# A minibinder against a bacterial radical SAM protein

The starting design is a 63-residue minibinder in which helices are followed by three strands and a loose tail. It lies across several loops and neighboring helices of its target, a putative DNA modification/repair radical SAM protein from bacteria, or possibly one domain of it.

Target sequence: MLQTIIKRKDPFTKLKILSQSAKYDDICISYTKIKKIKNQKGIYYASLPYGRHIPLLKVLYTNLCINNCKYCYNRRNNDIRRSCFSPKELANLVIEFYQKGYIKGLFLSSGIYPSADHTMELMIKTAEILRKKFEFKGYIHLKILPGTSKELIKKAIILADRVSCNIELPTSQSLKKIAPDKDLNSLISTLETIYRIKTETEKPISTSTQLIIGATPDSDKTILKLTTKLYKNNLVNRVYYSAYIPINKDKDLPQINVPPFMREYRLYQADFLIRFYGFDVDELFQKNENLNLNLDPKTNWALSHPDFFPVEITKADYWELIRIPGIGPSLAKKIIKIRKKEVINEEVLRNIGINIKKIAPFITLKGRTFNLSRKDLVQLDLF

Starting binder: SRLEKVRKELEKEYPKDVVEKVIEMLKKGKRFERFESENGEIVEVFVLADKVFVPIMDKDEVF

This is the structural model for those sequences.
Amino acid sequence: MLQTIIKRKDPFTKLKILSQSAKYDDICISYTKIKKIKNQKGIYYASLPYGRHIPLLKVLYTNLCINNCKYCYNRRNNDIRRSCFSPKELANLVIEFYQKGYIKGLFLSSGIYPSADHTMELMIKTAEILRKKFEFKGYIHLKILPGTSKELIKKAIILADRVSCNIELPTSQSLKKIAPDKDLNSLISTLETIYRIKTETEKPISTSTQLIIGATPDSDKTILKLTTKLYKNNLVNRVYYSAYIPINKDKDLPQINVPPFMREYRLYQADFLIRFYGFDVDELFQKNENLNLNLDPKTNWALSHPDFFPVEITKADYWELIRIPGIGPSLAKKIIKIRKKEVINEEVLRNIGINIKKIAPFITLKGRTFNLSRKDLVQLDLF
Amino acid sequence: SRLEKVRKELEKEYPKDVVEKVIEMLKKGKRFERFESENGEIVEVFVLADKVFVPIMDKDEVF
Repeated sequence: MLQTIIKRKDPFTKLKILSQSAKYDDICISYTKIKKIKNQKGIYYASLPYGRHIPLLKVLYTNLCINNCKYCYNRRNNDIRRSCFSPKELANLVIEFYQKGYIKGLFLSSGIYPSADHTMELMIKTAEILRKKFEFKGYIHLKILPGTSKELIKKAIILADRVSCNIELPTSQSLKKIAPDKDLNSLISTLETIYRIKTETEKPISTSTQLIIGATPDSDKTILKLTTKLYKNNLVNRVYYSAYIPINKDKDLPQINVPPFMREYRLYQADFLIRFYGFDVDELFQKNENLNLNLDPKTNWALSHPDFFPVEITKADYWELIRIPGIGPSLAKKIIKIRKKEVINEEVLRNIGINIKKIAPFITLKGRTFNLSRKDLVQLDLF
Repeated sequence: SRLEKVRKELEKEYPKDVVEKVIEMLKKGKRFERFESENGEIVEVFVLADKVFVPIMDKDEVF
């Protein structure tokens, strides 16, 4: 086979190549909040608690990869521009962007070449230069490459604010079909190792994983059962859902033109209900194993459980209140607090910020019902 | 020869000791190598498909 030498490139050319390769790799940053800053590519905004957003440099250390995952832009068989940083090159770029105010941190992932440990060592060295040589105080998220040794995972956890290891697909069958170099049990074992090290070091590091949505026929119920298991076992703080992007053609991949962004959105909504509203996965899926794309999962649940309603506002507990479409944790707490001090009427509910027309089909107030039909909530599905 | 074309391209950017090690690696059919050059730099050679990438790093950039 004829060999072609790849010429050495300046750091900004490497950045263009490796930020483009990172674009489709991980989605733990809201795309609805992506902003360009001074026309710099590779800068994305990450969502933080309490509605804050920070600009991160999102980049691969290298896009060379031994794996051939069918959905991946960077798979070994794709004919794309390939490049690799050195640790000093990348650290210097991060510091320059940080000092100029373009970014508040780094999100660093990579393809794997020649091995997970080899590549992970260089990613860790980049973070080490940042933290120790430059005393970098900005945010660092390091992706833990599948197959990384415990020793290197520990080094990464010490240097980072967040680590992740992406499971990608929710079943061994799906992984064998479109990501044959990856194993579900091995990926979960890596998350377990991260959890043990996090606990042993008492470091308040955040952890996450990601699942690709719509690259396989796996149902939303299957996806959310795995999500619930990961949260119940404390293996991650967050699961991210990434709509499949049809980059490659393959007989084992869906033939679609548009990524399933609405399905991704519905999974985030369901994930939130599971984490904060006490919903079980099974109750979200009565007759179907996929979420309703035309209706949020909370309203869909309410319409499928007419025997739970109406809810009497003057007596219902917190957990009953938050199941009413239009009432979240904040409003439920306000209702409970104010009804201890005052007689509740429509005006009181409006004053605390409740949309009476939205909740009216699901409530009584001192035994009194409202005239609005619950079917009005479904009427938008027709458009 | 095809390796002589590769050698001539490498000689444009890399010292002779590095070029000879890369060519030796390619003759053996290896896809990755890491070695130290005569001037103390760490050289890596990546082969993916028909492409050869040769990044150079300082010695203190590796463990």

The binder's first helix rests against the target's N-terminal segment, and its D50 and V52 pair backbone to backbone with target T4 and I6. Its strands cover target L64, Y113 and H118, while acidic residues in its tail meet target K88.

All structures here are computer models, and the binding outcomes are predictions drawn from them, with nothing measured. Each mutant is compared with the reference, meaning the best design up to that point.

## The strands and a connecting turn

Would the A49S mutant bind the target better or worse than the reference? Neither: it is predicted to bind about the same, and the reference stays. Binder A49 sits in the turn between the second and third strands, only grazing target M1 and Q3. Serine makes similarly faint contact with target L2 and R76, and elsewhere binder E13 comes to rest on target K7. The small hydroxyl finds no hydrogen-bond partner on the target, which may be why it adds so little.

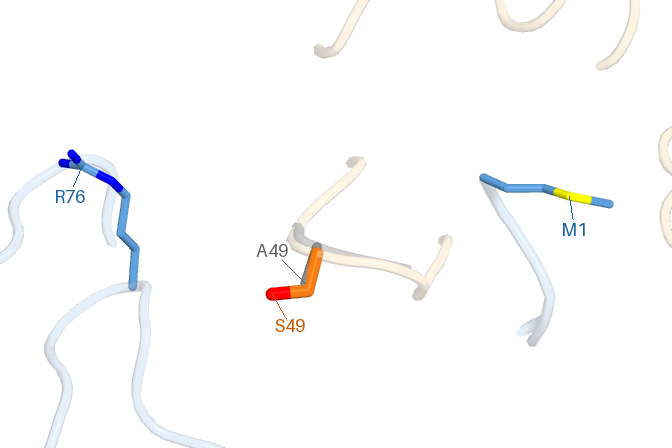
A49S near target M1 and R76, with the old side chain in gray, the new one in orange and the target's residues in blue. Throughout, dashed lines are the polar contacts of just the one model drawn; a bond that most other predictions lack is treated as absent in the text.

Would R34Y bind less well than the reference? Yes, far less well by prediction, and it is set aside. R34, on the binder's first strand, only brushes target H118 and L122, yet with tyrosine there the complex can no longer be modeled reliably. Such light contacts do not explain so large a loss. The arginine's charge or hydrogen bonding may support the surrounding structure.

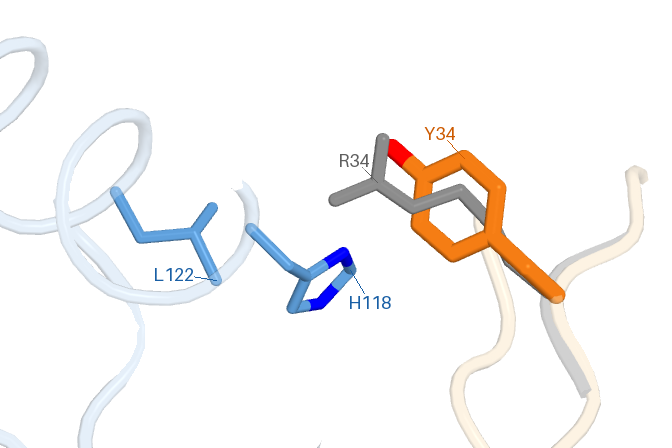
R34Y, laid onto the earlier design's pose, beside target H118 and L122.

What is the likely effect of F32I? A large predicted loss in binding, so phenylalanine stays. On the binder's first strand, F32 lies against target Y113, P114 and H118, and the isoleucine mutant has no dependable pose. A flat aromatic ring suits a surface made of other rings. Isoleucine is just as hydrophobic, but it is shorter and branched, and presumably cannot cover the same area.

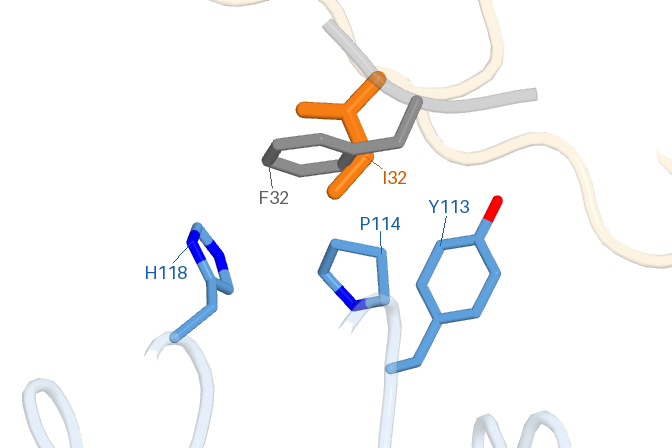
F32I with target Y113, P114 and H118.

What should M57F do to target engagement? It probably weakens it, and the substitution is not kept. M57, at the end of the binder's third strand, nestles against target S86, P87 and L122. Phenylalanine holds on to S86 and P87 but loses L122, and binder L48 also loses its contact with target R82. A flexible methionine seems able to bend between these surfaces in a way that a rigid ring cannot.

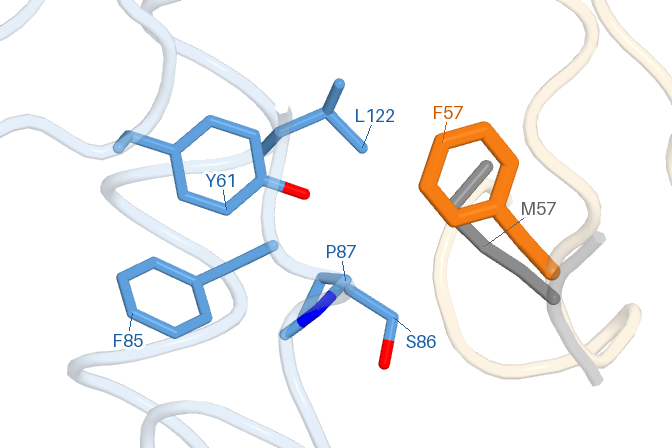
M57F among target Y61, F85, S86, P87 and L122.

## The first helix and the turn

Is E13M a gain or a loss for binding? The models point to a loss, so the reference is unchanged. E13, at the end of the binder's first helix, hydrogen-bonds to the backbone of target R8. Methionine gives up that bond and leans on target I5 and K7. The added packing apparently does not repay the loss of a polar contact, and a negative charge may also be useful beside the target's basic K7 and R8.

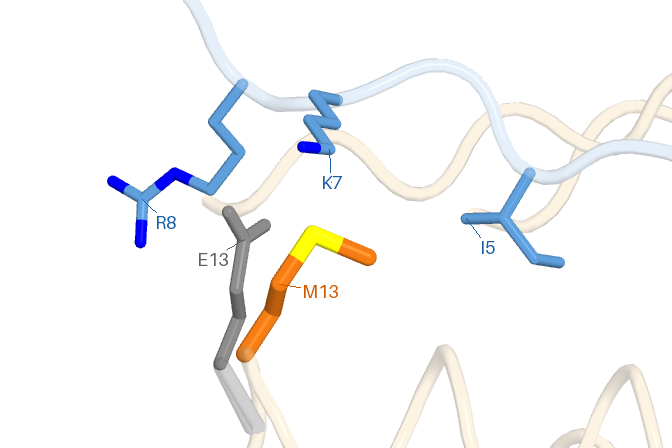
E13M alongside target I5, K7 and R8.

Would R2E bind better or worse than the reference? It is expected to bind about equally, and arginine is retained. At the start of the binder's first helix, R2 rests on target L2. Glutamate instead lies against target M1 and hydrogen-bonds to the backbone of M1 and L2. These bonds join two chain ends that are probably mobile and exposed to water, which could explain why even a charge reversal matters so little.

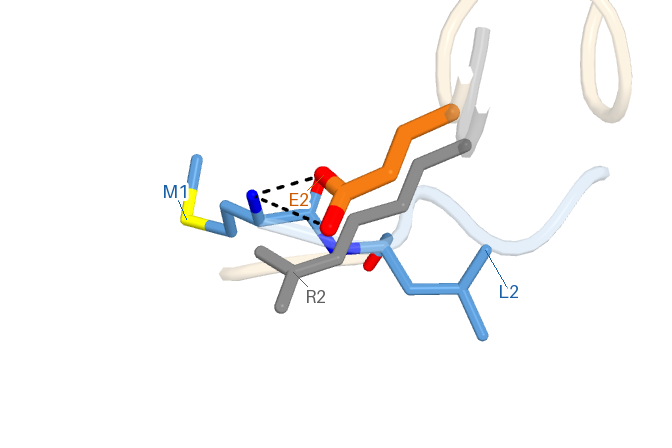
R2E next to target M1 and L2.

Would A49N bind less well than the reference? No, it is predicted to bind better, and it becomes the new reference. Where the binder's alanine merely skimmed target M1 and Q3, asparagine forms a hydrogen bond to the backbone of target R76. Serine made no such bond from this turn, so polarity alone seems insufficient. The longer amide probably has the reach and geometry to tie the turn to the target loop. Subsequent mutants carry N49.

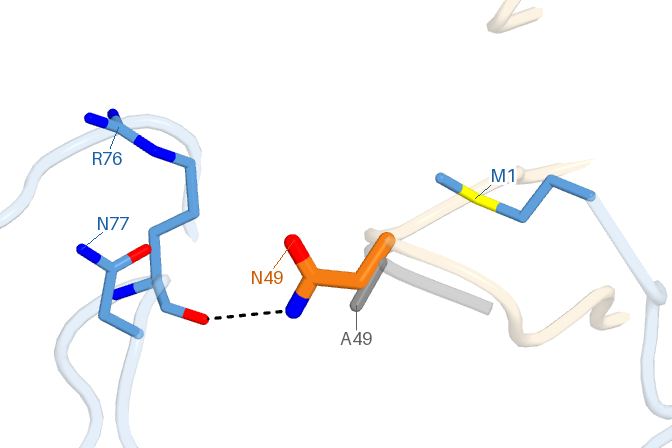
A49N with target M1, R76 and N77.

## The second strand, the tail and the backbone pairing

What is E44S likely to do? It is expected to cost a great deal of binding, and it is dropped. E44, on the binder's second strand, hydrogen-bonds to target H118, and with serine the models give no trustworthy arrangement of the two proteins. Serine is probably too short to reach the histidine, and it lacks the charge. Together with the results at binder F32 and R34, this suggests that the surface facing H118 tolerates little change.

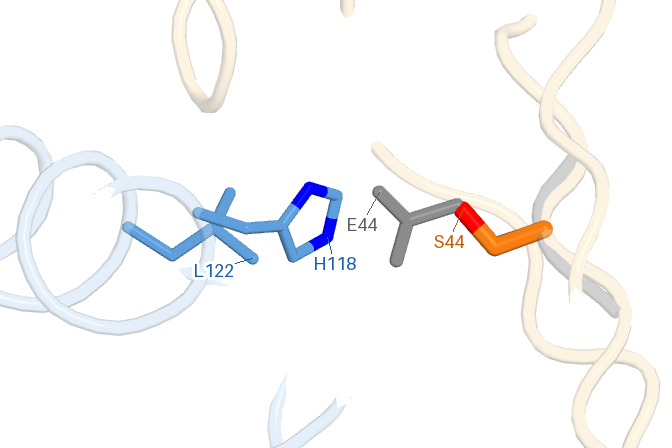
E44S, laid onto the earlier design's pose, near target H118 and L122.

How should F63L affect target engagement? Probably not at all, and the reference stands. F63, the binder's C-terminal residue, lies on target E121, I124, K125 and E128, whereas leucine just skims K125 and E128. Losing this packing carries no evident penalty. A terminal residue on a largely charged surface may be held too loosely to contribute much.

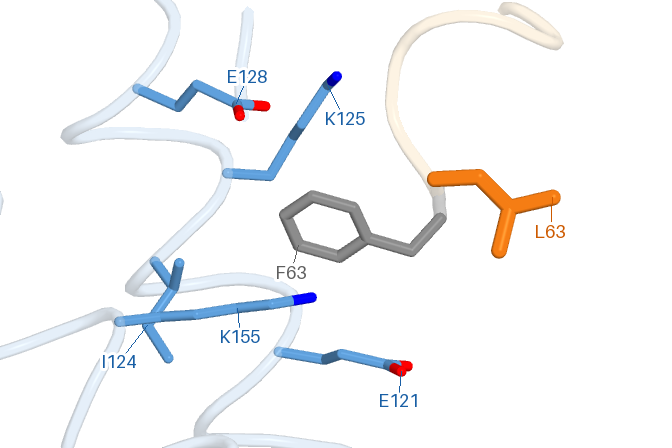
F63L with target E121, I124, K125, E128 and K155.

Does V52I count as a gain or a loss? By prediction it is a wash, so valine remains. V52, on the binder's third strand, sits against target Q3 and I5 while its backbone pairs with T4 and I6. Isoleucine preserves all of this, and binder R2 picks up a contact with target M1. Both side chains are beta-branched and well suited to a strand, and the extra carbon seems to add nothing to the pairing.

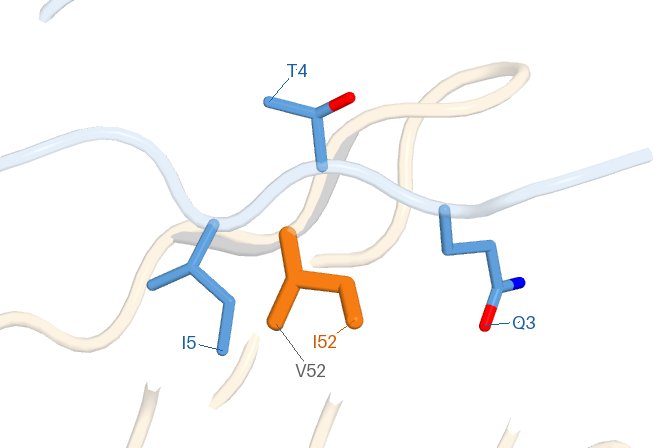
V52I against target Q3, T4 and I5.

## The first helix and the first strand

Would E13L bind better or worse than the reference? Worse, according to the models, and it is not adopted. In the current reference, binder E13 hydrogen-bonds with target R8 through its own backbone and also bonds to the backbone of R8. Leucine makes only glancing contact with target K7 and R8, and binder V52 loses its packing on target I5. As with methionine, a nonpolar side chain appears to be a poor exchange for those bonds.

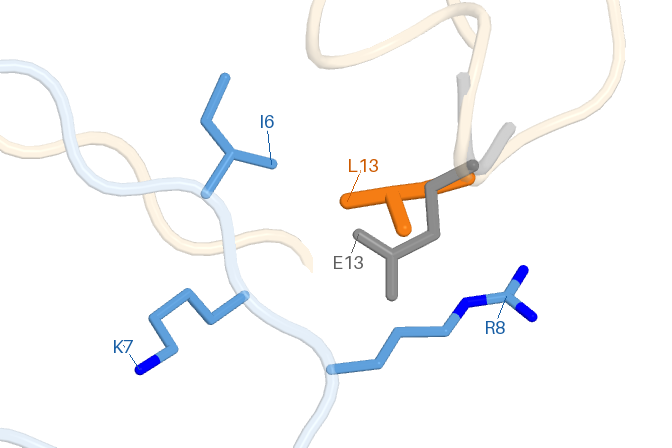
E13L near target I6, K7 and R8.

Would E13W bind less well than the reference? Yes, the predicted loss is large, and glutamate stays. Tryptophan loses the hydrogen bonds to target R8 and finds no lasting contact of its own. Binder Y14 also comes away from R8, and binder K51 from target I6. All the hydrophobic replacements tried here give up the same polar link, and the bulkiest may additionally disturb how its neighbors sit.

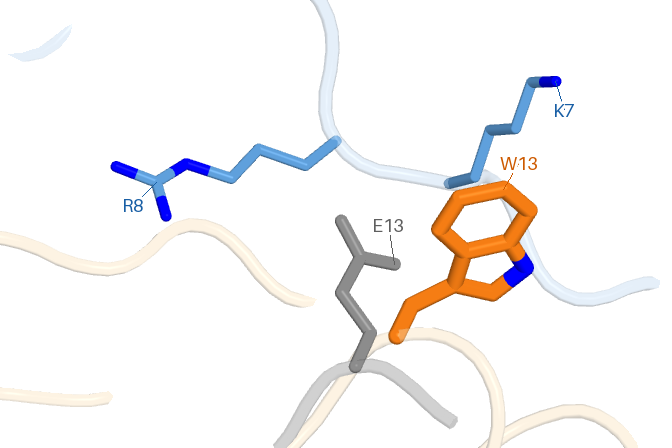
E13W beside target K7 and R8.

What is the likely effect of R34M? A steep drop in predicted binding, so it is discarded. In place of the binder arginine's light touch on target H118 and L122, methionine leaves the complex without a reliable pose. It is long and flexible like arginine, so the bulk of a ring cannot be the whole explanation for the earlier tyrosine result. Both replacements lack the charged guanidinium group, which may help position nearby binder residues such as E44, although the contacts do not establish this.

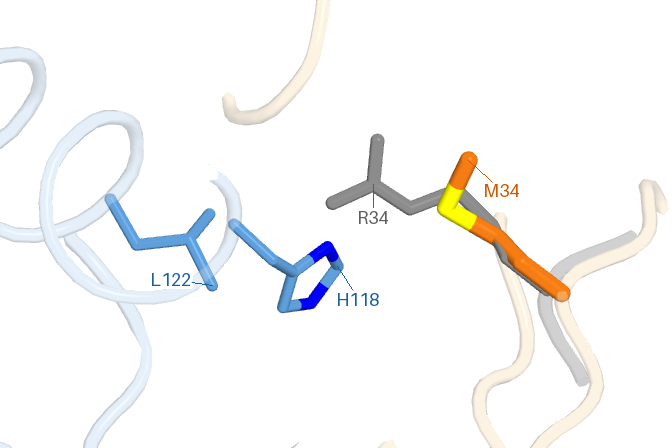
R34M with target H118 and L122.

What should R2Q mean for target engagement? Probably no change, and the reference is kept. Glutamine rests on target L2 just as the binder's arginine does, while at the other end of the binder F63 loses contact with target E121. Positive, negative and neutral polar side chains all fare alike at position 2, suggesting that its charge is unimportant.

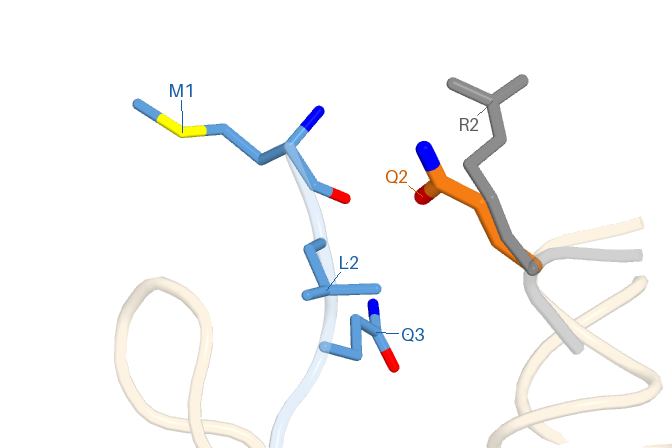
R2Q near target M1, L2 and Q3.

## The third strand

Is F53Y a gain or a loss for binding? It is a predicted gain, and it joins N49 in the new reference. In the preceding reference, binder F53 lies against target I6, L64 and R82. Tyrosine keeps those same partners, and binder F63 slips off target E121. No new hydrogen bond appears, so the contacts leave the gain unexplained. One possibility is that the hydroxyl suits the polar surroundings of R82 while the ring preserves the hydrophobic packing.

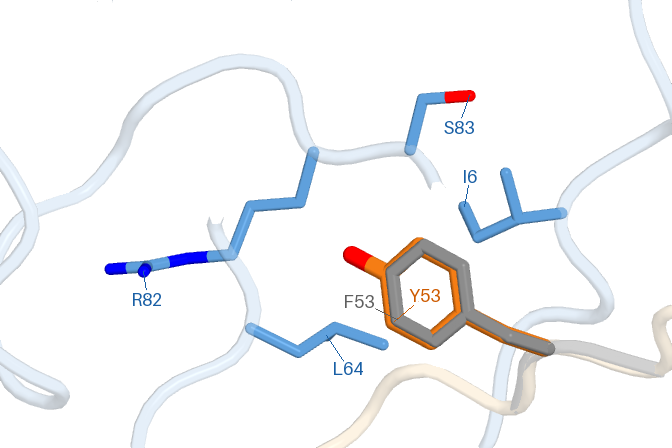
F53Y among target I6, L64, R82 and S83.

Would P55Q bind better or worse than the reference? Better, the models indicate, and it is carried forward. P55, on the binder's third strand, has no persistent contact with the target. Glutamine reaches across to hydrogen-bond with the backbone of target C84 and F85, and neighboring binder I56 now rests on target R8. Removing proline also restores a backbone NH and may let the strand settle more naturally, so both the new amide and the freer backbone could contribute.

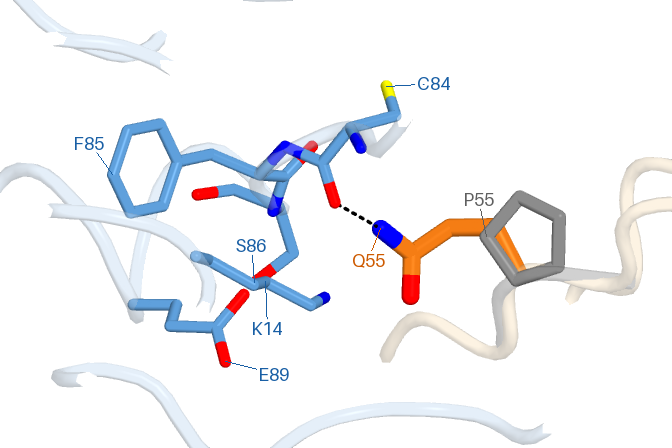
P55Q with target K14, C84, F85, S86 and E89.

## What this target wants from a binder

The best design overall carries A49N/F53Y/P55Q and is predicted to bind far better than the starting design, with a confidently modeled interface.

Final binder: SRLEKVRKELEKEYPKDVVEKVIEMLKKGKRFERFESENGEIVEVFVLNDKVYVQIMDKDEVF

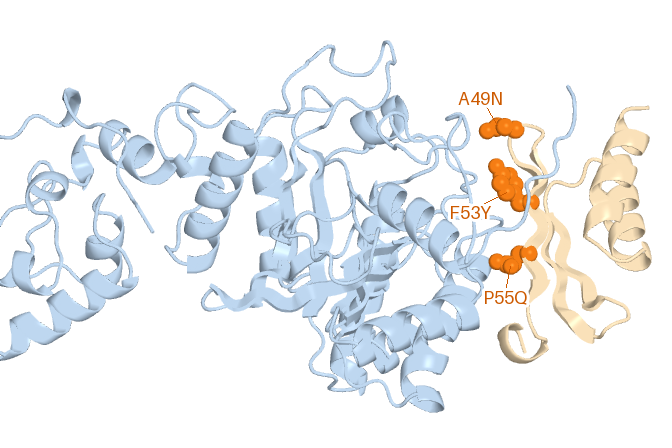
The whole final complex, with the target in pale blue, the binder in pale orange and the side chains that differ from the start as orange spheres.

Around target Y113 and H118, the predictions favor an aromatic ring at binder position 32, arginine at 34 and glutamate at 44. In the final model, R34 and E44 both hydrogen-bond to H118. Every substitution tried at these positions brings a large predicted loss, even where the original contact looks slight.

Along the target's loops, the predictions favor amides that reach exposed backbone: binder N49 for target R76, and binder Q55 for target C84 and F85. They also prefer tyrosine at 53, against target I6, L64 and R82, and flexible methionine at 57, against target L122. Glutamate is favored at 13 over the hydrophobic alternatives, although its bond to target R8 is not evident in the final model, where binder Y14 bonds to that residue.

The backbone pairing with target T4 and I6 persists, with either valine or isoleucine acceptable at binder position 52. So do the packing of binder F46 and L48 on target L64 and Y113 and the salt bridges to target D79 and K88, though substitutions do not test their importance. Binder positions 2 and 63 tolerate the changes tried. What the predictions argue against is shortening or neutralizing the side chains facing H118, putting a rigid ring at 57, and trading the polar residue at 13 for hydrophobic bulk.